Nanobody variants against an archaeal RelE/ParE family toxin

The starting design was a nanobody of 123 residues, and the model could not say with confidence how it sat on its target, an archaeal RelE/ParE family toxin from a type II toxin-antitoxin system. Every structure and change in binding described here was predicted by computer, and none was measured.

The target's sequence was: MTRYRVLLSQTAVSQLSLLDSKQKKRIKDALMSLDDDPFRRRSGSDIKKLVTPDEPSLYRLRSGDYRAIYFVVNHEVKVTEIIHRSKGYKWLE

The nanobody began as: EVQLLESGGGEVQPGGSLRLSCAASGFTISSYVMSWYRQAPGKQREWVSVIFLDGSTRYAESVKGRFTISRDNAKNTLYLQMSSLRAEDTAVYYCVRFGGSWGDIGSDDWFYWGQGTLVTVKP

Residues are numbered sequentially along each chain, without an antibody numbering scheme. Each design was compared with the best one so far, which I will call the working design.

We begin with S31L, in the binder's CDR1, where the serine had no contacts that could be assigned. The model's guess was that leucine left binding about the same. The nanobody's position remained uncertain, and the serine stayed.

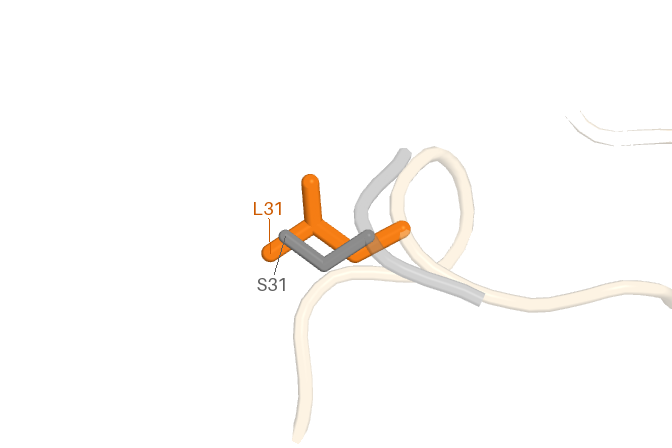
S31L, with no target residue near enough to draw; close-ups show old side chains in gray, new ones in orange and target residues in blue. Throughout, dashed lines are the polar contacts of just the one model drawn; some don't hold up in repeat predictions, and the text doesn't count them.

W102S/D104N removed an aromatic ring and a negative charge from CDR3, neither with known partners. Predicted affinity turned out lower. With no reliable complex on either side of the change, contacts could not explain why.

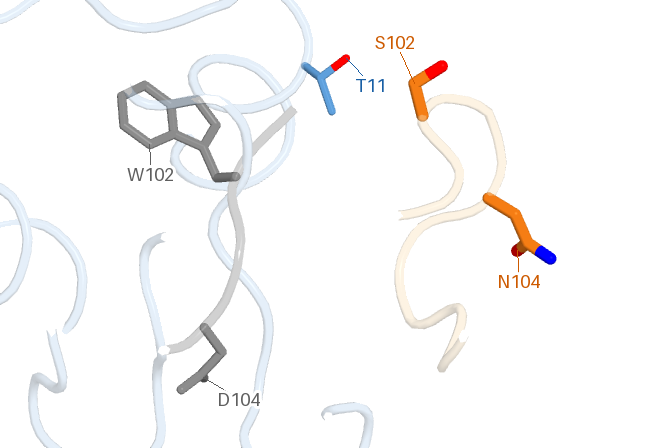
W102S/D104N near target T11, with the old binder laid onto the new pose.

W110L/F111H replaced two aromatic residues further along CDR3, also not yet placed against the target. The model suggested that this left affinity lower than before. Losing hydrophobic surface may have mattered, although no clear binding mode supported that idea.

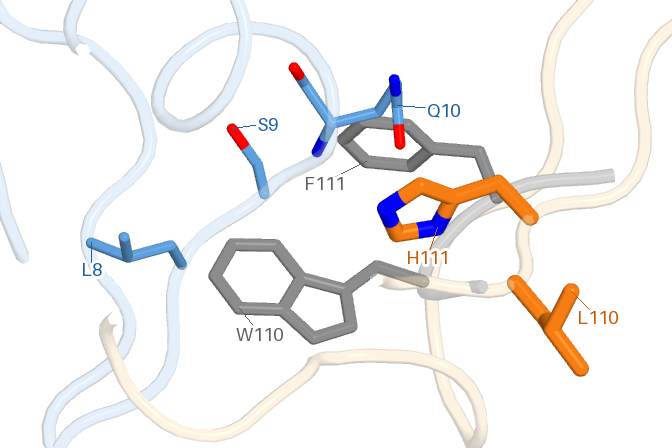
W110L/F111H beside target L8, S9 and Q10, with the old binder overlaid on the new pose.

W102Q/I105Y exchanged a CDR3 tryptophan for glutamine and an isoleucine for tyrosine, again without known contacts. Introducing the pair gave a predicted decline in binding. The pose was still unsettled, and neither substitution could be singled out.

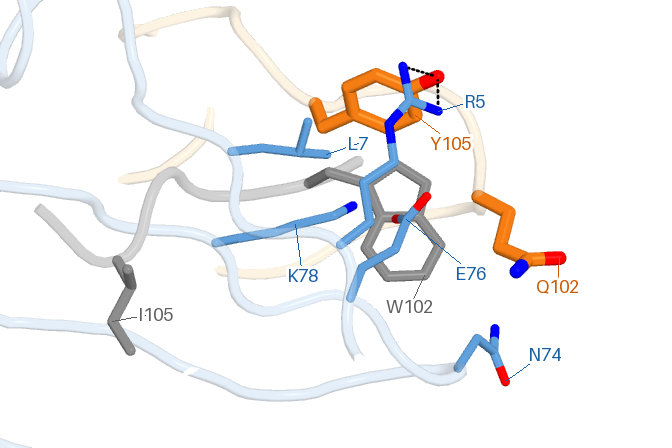
W102Q/I105Y near target R5, L7 and K78, with the old binder superimposed on the new pose.

D104G/I105L removed the aspartate side chain and moved the branch point of its neighbour in the same unplaced loop. Incorporating both was predicted to reduce affinity. Glycine might have loosened the loop, but the structure was too uncertain to tell.

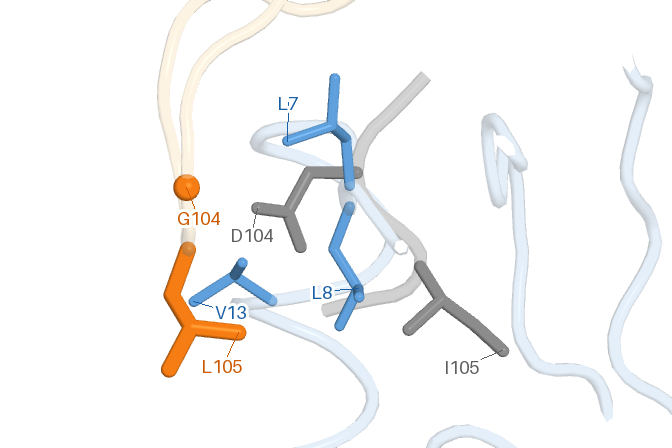
D104G/I105L beside target L7, L8 and V13, with the old binder laid onto the new pose.

I105E changed that isoleucine alone, its partners still unknown. The computed verdict was that glutamate weakened binding. No dependable pose emerged, though the result hinted that a hydrophobic side chain suited this position better than a negative charge.

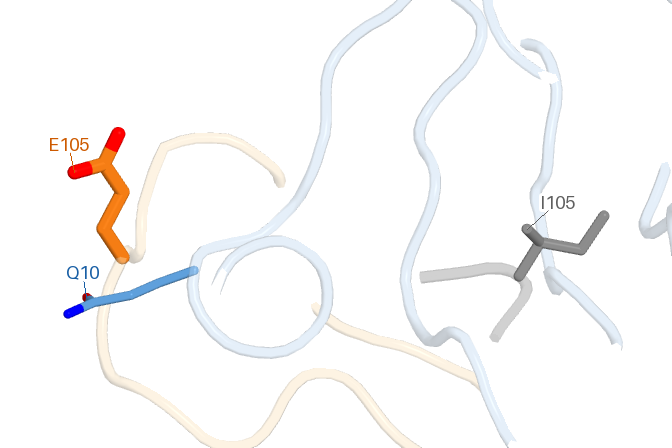
I105E near target Q10, with the old binder overlaid on the new pose.

I105N/W110V made the isoleucine polar and shrank a tryptophan, neither with assignable contacts. Modelled affinity came out lower. Again the geometry offered no explanation, and the starting sequence remained the working design.

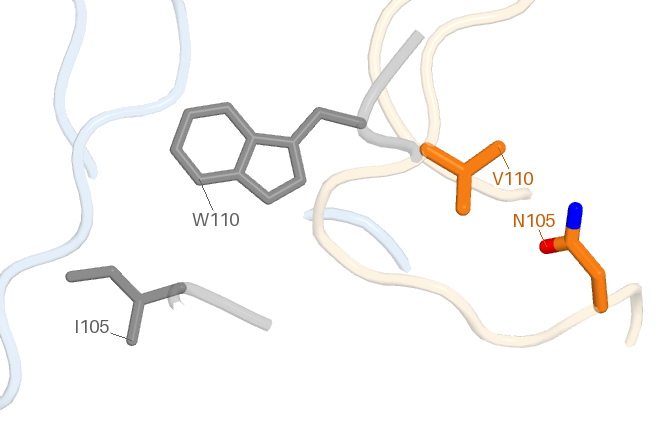
I105N/W110V, with the old binder superimposed on the new pose and no target residue close enough to draw.

G103I put a branched side chain on a CDR3 glycine whose surroundings were undefined. The model suggested higher affinity than before, and this became the working design. The nanobody now had a definite pose, in which I103 lay against target V13 and made a backbone-to-backbone hydrogen bond with L8, on a target strand. Isoleucine favors an extended backbone, so it probably steadied the loop for strand pairing while adding hydrophobic contact.

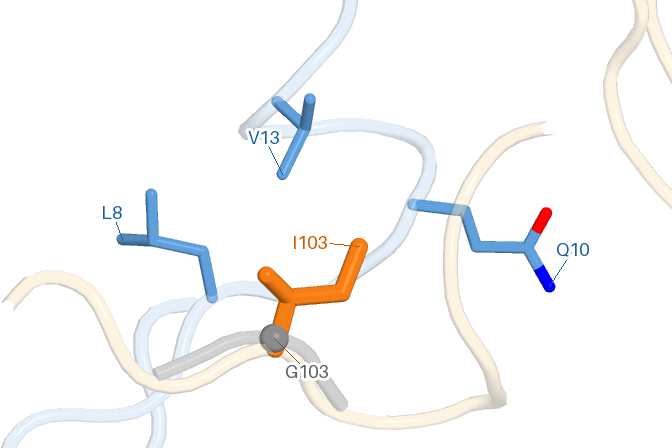
G103I with target L8, Q10 and V13.

F98V/S101G shrank two CDR3 residues. F98 had rested on Q10, V13 and S14 of a target helix, while S101 only grazed target L8, S9 and Q10. Introducing them gave a large improvement in predicted binding, and both were carried forward. V98 still met Q10 and V13, G101 brushed L8 and Q10, and binder S31 gained a backbone hydrogen bond to Q10. Less bulk may have let the nanobody settle better against the helix, though the credit could not be divided.

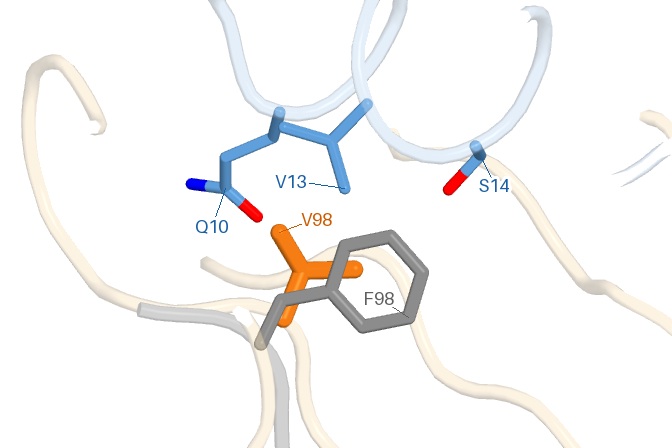
F98V with target Q10, V13 and S14.

V98N/I105V altered the valine touching target Q10 and V13, along with an isoleucine now seen to pair its backbone with target V6 and nestle among V6, L8, K28, L31 and M32. Incorporating the two was expected to reduce affinity. N98 hydrogen-bonded to S14 and the Q10 backbone but left V13, while V105 kept the strand pairing and lost K28 and L31. Binder F52 also reached target T11. The new contacts apparently did not repay the lost hydrophobic packing, perhaps because polar groups must shed water to bind.

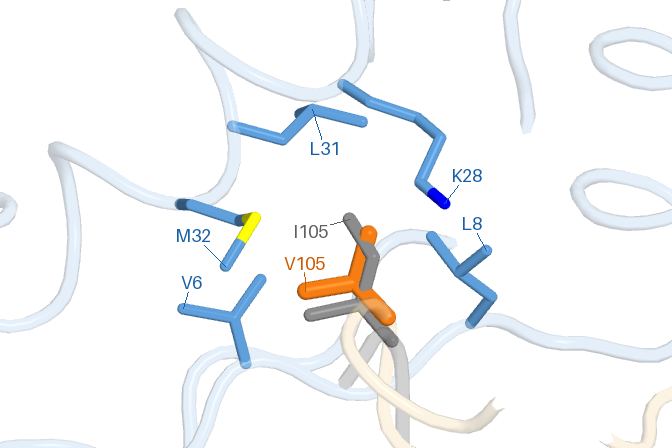
I105V with target V6, L8, K28, L31 and M32.

F111D put a carboxylate in place of a CDR3 ring that leaned on target V13. The model's estimate was that this weakened binding greatly. The nanobody could no longer be placed reliably. A charge probably fared poorly beside the valine, and the ring may also have supported the loop's shape.

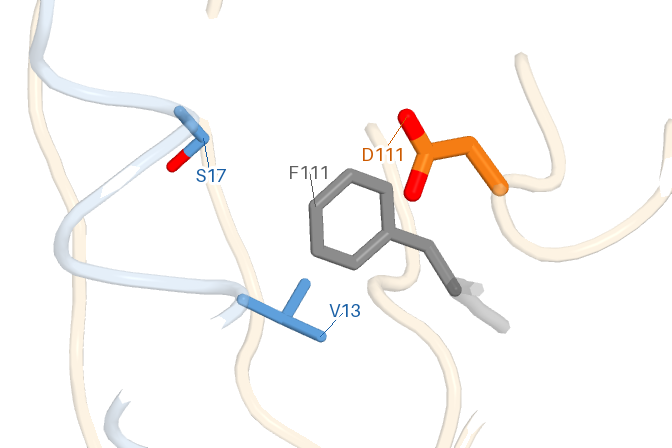
F111D with target V13 and S17.

R58K/I105L made conservative changes to a CDR2 arginine lying on target L18 and to the isoleucine in the patch around target V6 and M32. Predicted affinity turned out about the same, so the working design stood. K58 had no persistent contact, L105 kept all the isoleucine's partners, and binder F52 and I103 picked up target T11 and Q10, respectively. Leucine seemed to fill the patch adequately, although opposing effects could have cancelled.

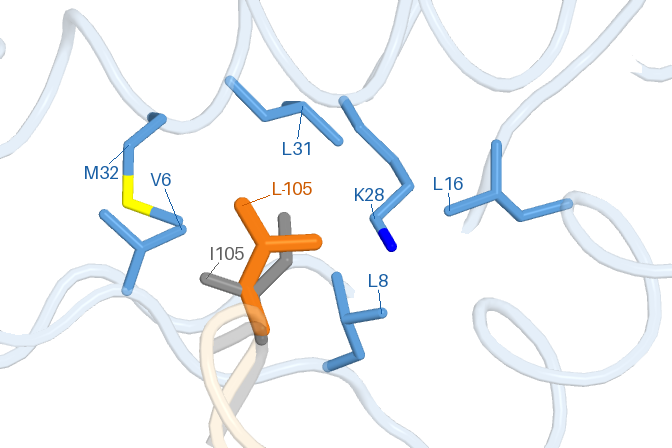
I105L with target V6, L8, L16, K28, L31 and M32.

V33I/G99K enlarged two residues near target Q10. V33, in CDR1, had touched it and hydrogen-bonded to it through the backbone, whereas G99, in CDR3, hardly reached it. The model suggested that the pair raised affinity, and both entered the working design. I33 kept the hydrogen bond and extended its contacts to target T11 and S14, while K99 still only skimmed Q10. Fuller coverage of the helix was a plausible reason, but a contribution from the lysine could not be excluded.

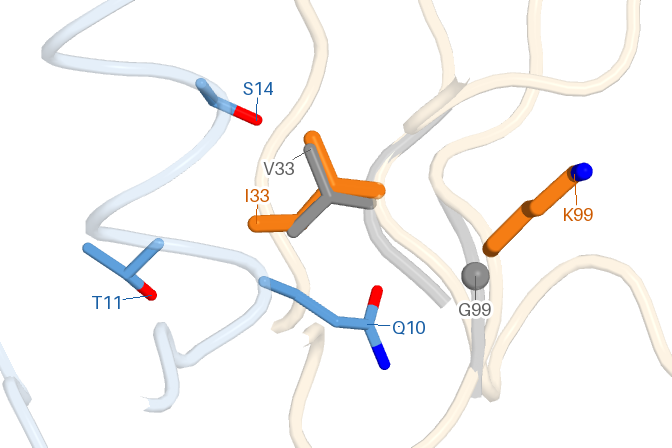
V33I/G99K with target Q10, T11 and S14.

S31T/Y32Q changed CDR1, where the serine's backbone bonded to target Q10 and the tyrosine lightly touched it. Introducing these brought a decline in computed binding. Q32 formed its own hydrogen bond to Q10, but T31 lost steady contact and the backbone bond from binder I33 disappeared. The original backbone arrangement probably held that glutamine better.

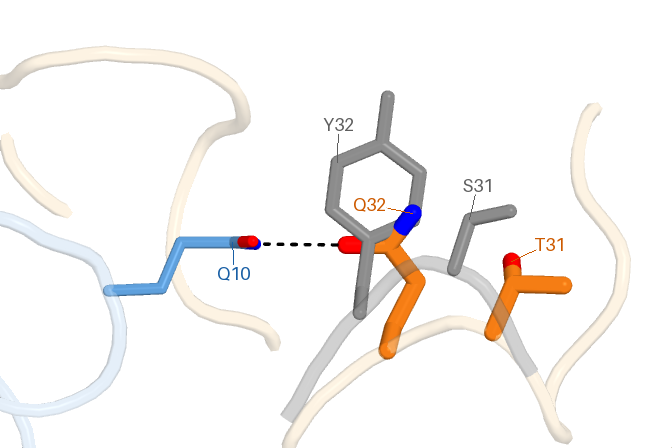
S31T/Y32Q with target Q10.

I33Q/R58F replaced the isoleucine covering target Q10, T11 and S14 and the arginine on target L18. Incorporating them was predicted to lower affinity. Q33 kept its hold on Q10 and hydrogen-bonded to T11, but no longer packed against T11 or S14, while F58 still met L18. Elsewhere, binder Y37 bonded to target S17 and binder F52 touched target Q15. Close nonpolar fit may have been worth more than the added hydrogen bonds, though either substitution could have been responsible.

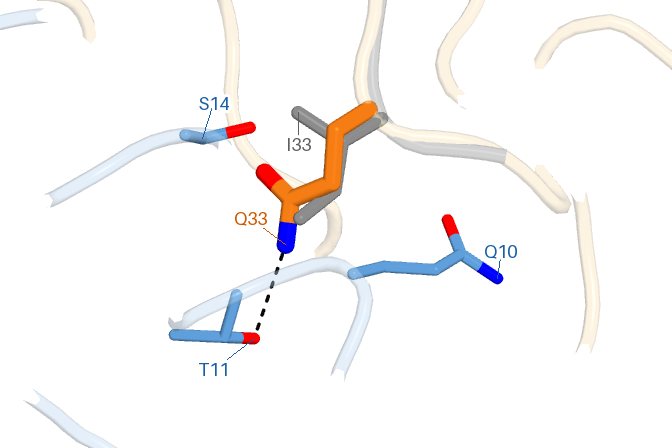
I33Q with target Q10, T11 and S14.

W102Q, on its own, replaced a CDR3 tryptophan spread across target L7, L8, S9, F71 and K78. The model's judgement was that it weakened binding severely. Glutamine retained only L7, presumably because a slim polar side chain could not cover the face of the sheet as the broad indole ring had.

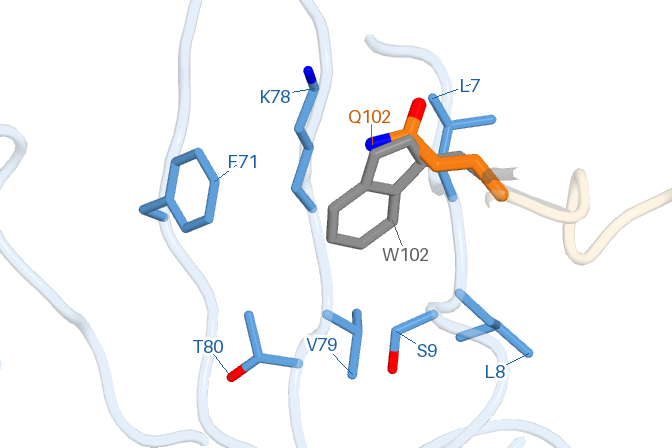
W102Q with target L7, L8, S9, F71 and K78.

The best design overall carried V33I/F98V/G99K/S101G/G103I. It had a confidently modelled interface and was predicted to bind far better than the start.

Its sequence was: EVQLLESGGGEVQPGGSLRLSCAASGFTISSYIMSWYRQAPGKQREWVSVIFLDGSTRYAESVKGRFTISRDNAKNTLYLQMSSLRAEDTAVYYCVRVKGGWIDIGSDDWFYWGQGTLVTVKP

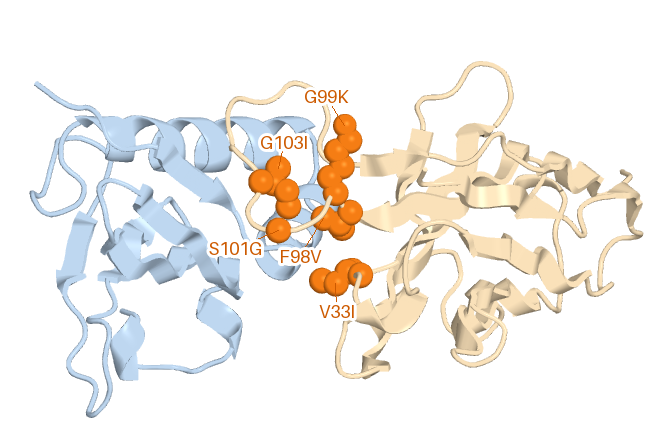
The whole final complex, with the target in pale blue, the binder in pale orange and side chains that differ from the start as orange spheres.

So what did this target want? The predictions favored a CDR3 that paired its backbone with the target strand at V6 and L8, using hydrophobic residues at binder positions 103 and 105. Isoleucine served at both, and leucine appeared acceptable at 105. Around that pairing they favored aromatic side chains, with binder W102 over the sheet, F111 on target V13, and W110 against target L8, V13, L16 and K28. Binder D104 formed a salt bridge with target R5, though neither it nor W110 was ever changed alone.

Along the target helix, the favored arrangement held Q10 with backbone hydrogen bonds from binder S31 and I33, with modest aliphatic side chains at 33 and 98. Binder F52 rested on target S14, and binder W47 and R58 on target L18. The predictions argued against stripping the aromatic rings from CDR3, putting charge at binder 105 or 111, and trading hydrophobic fit or backbone bonds for new side-chain hydrogen bonds.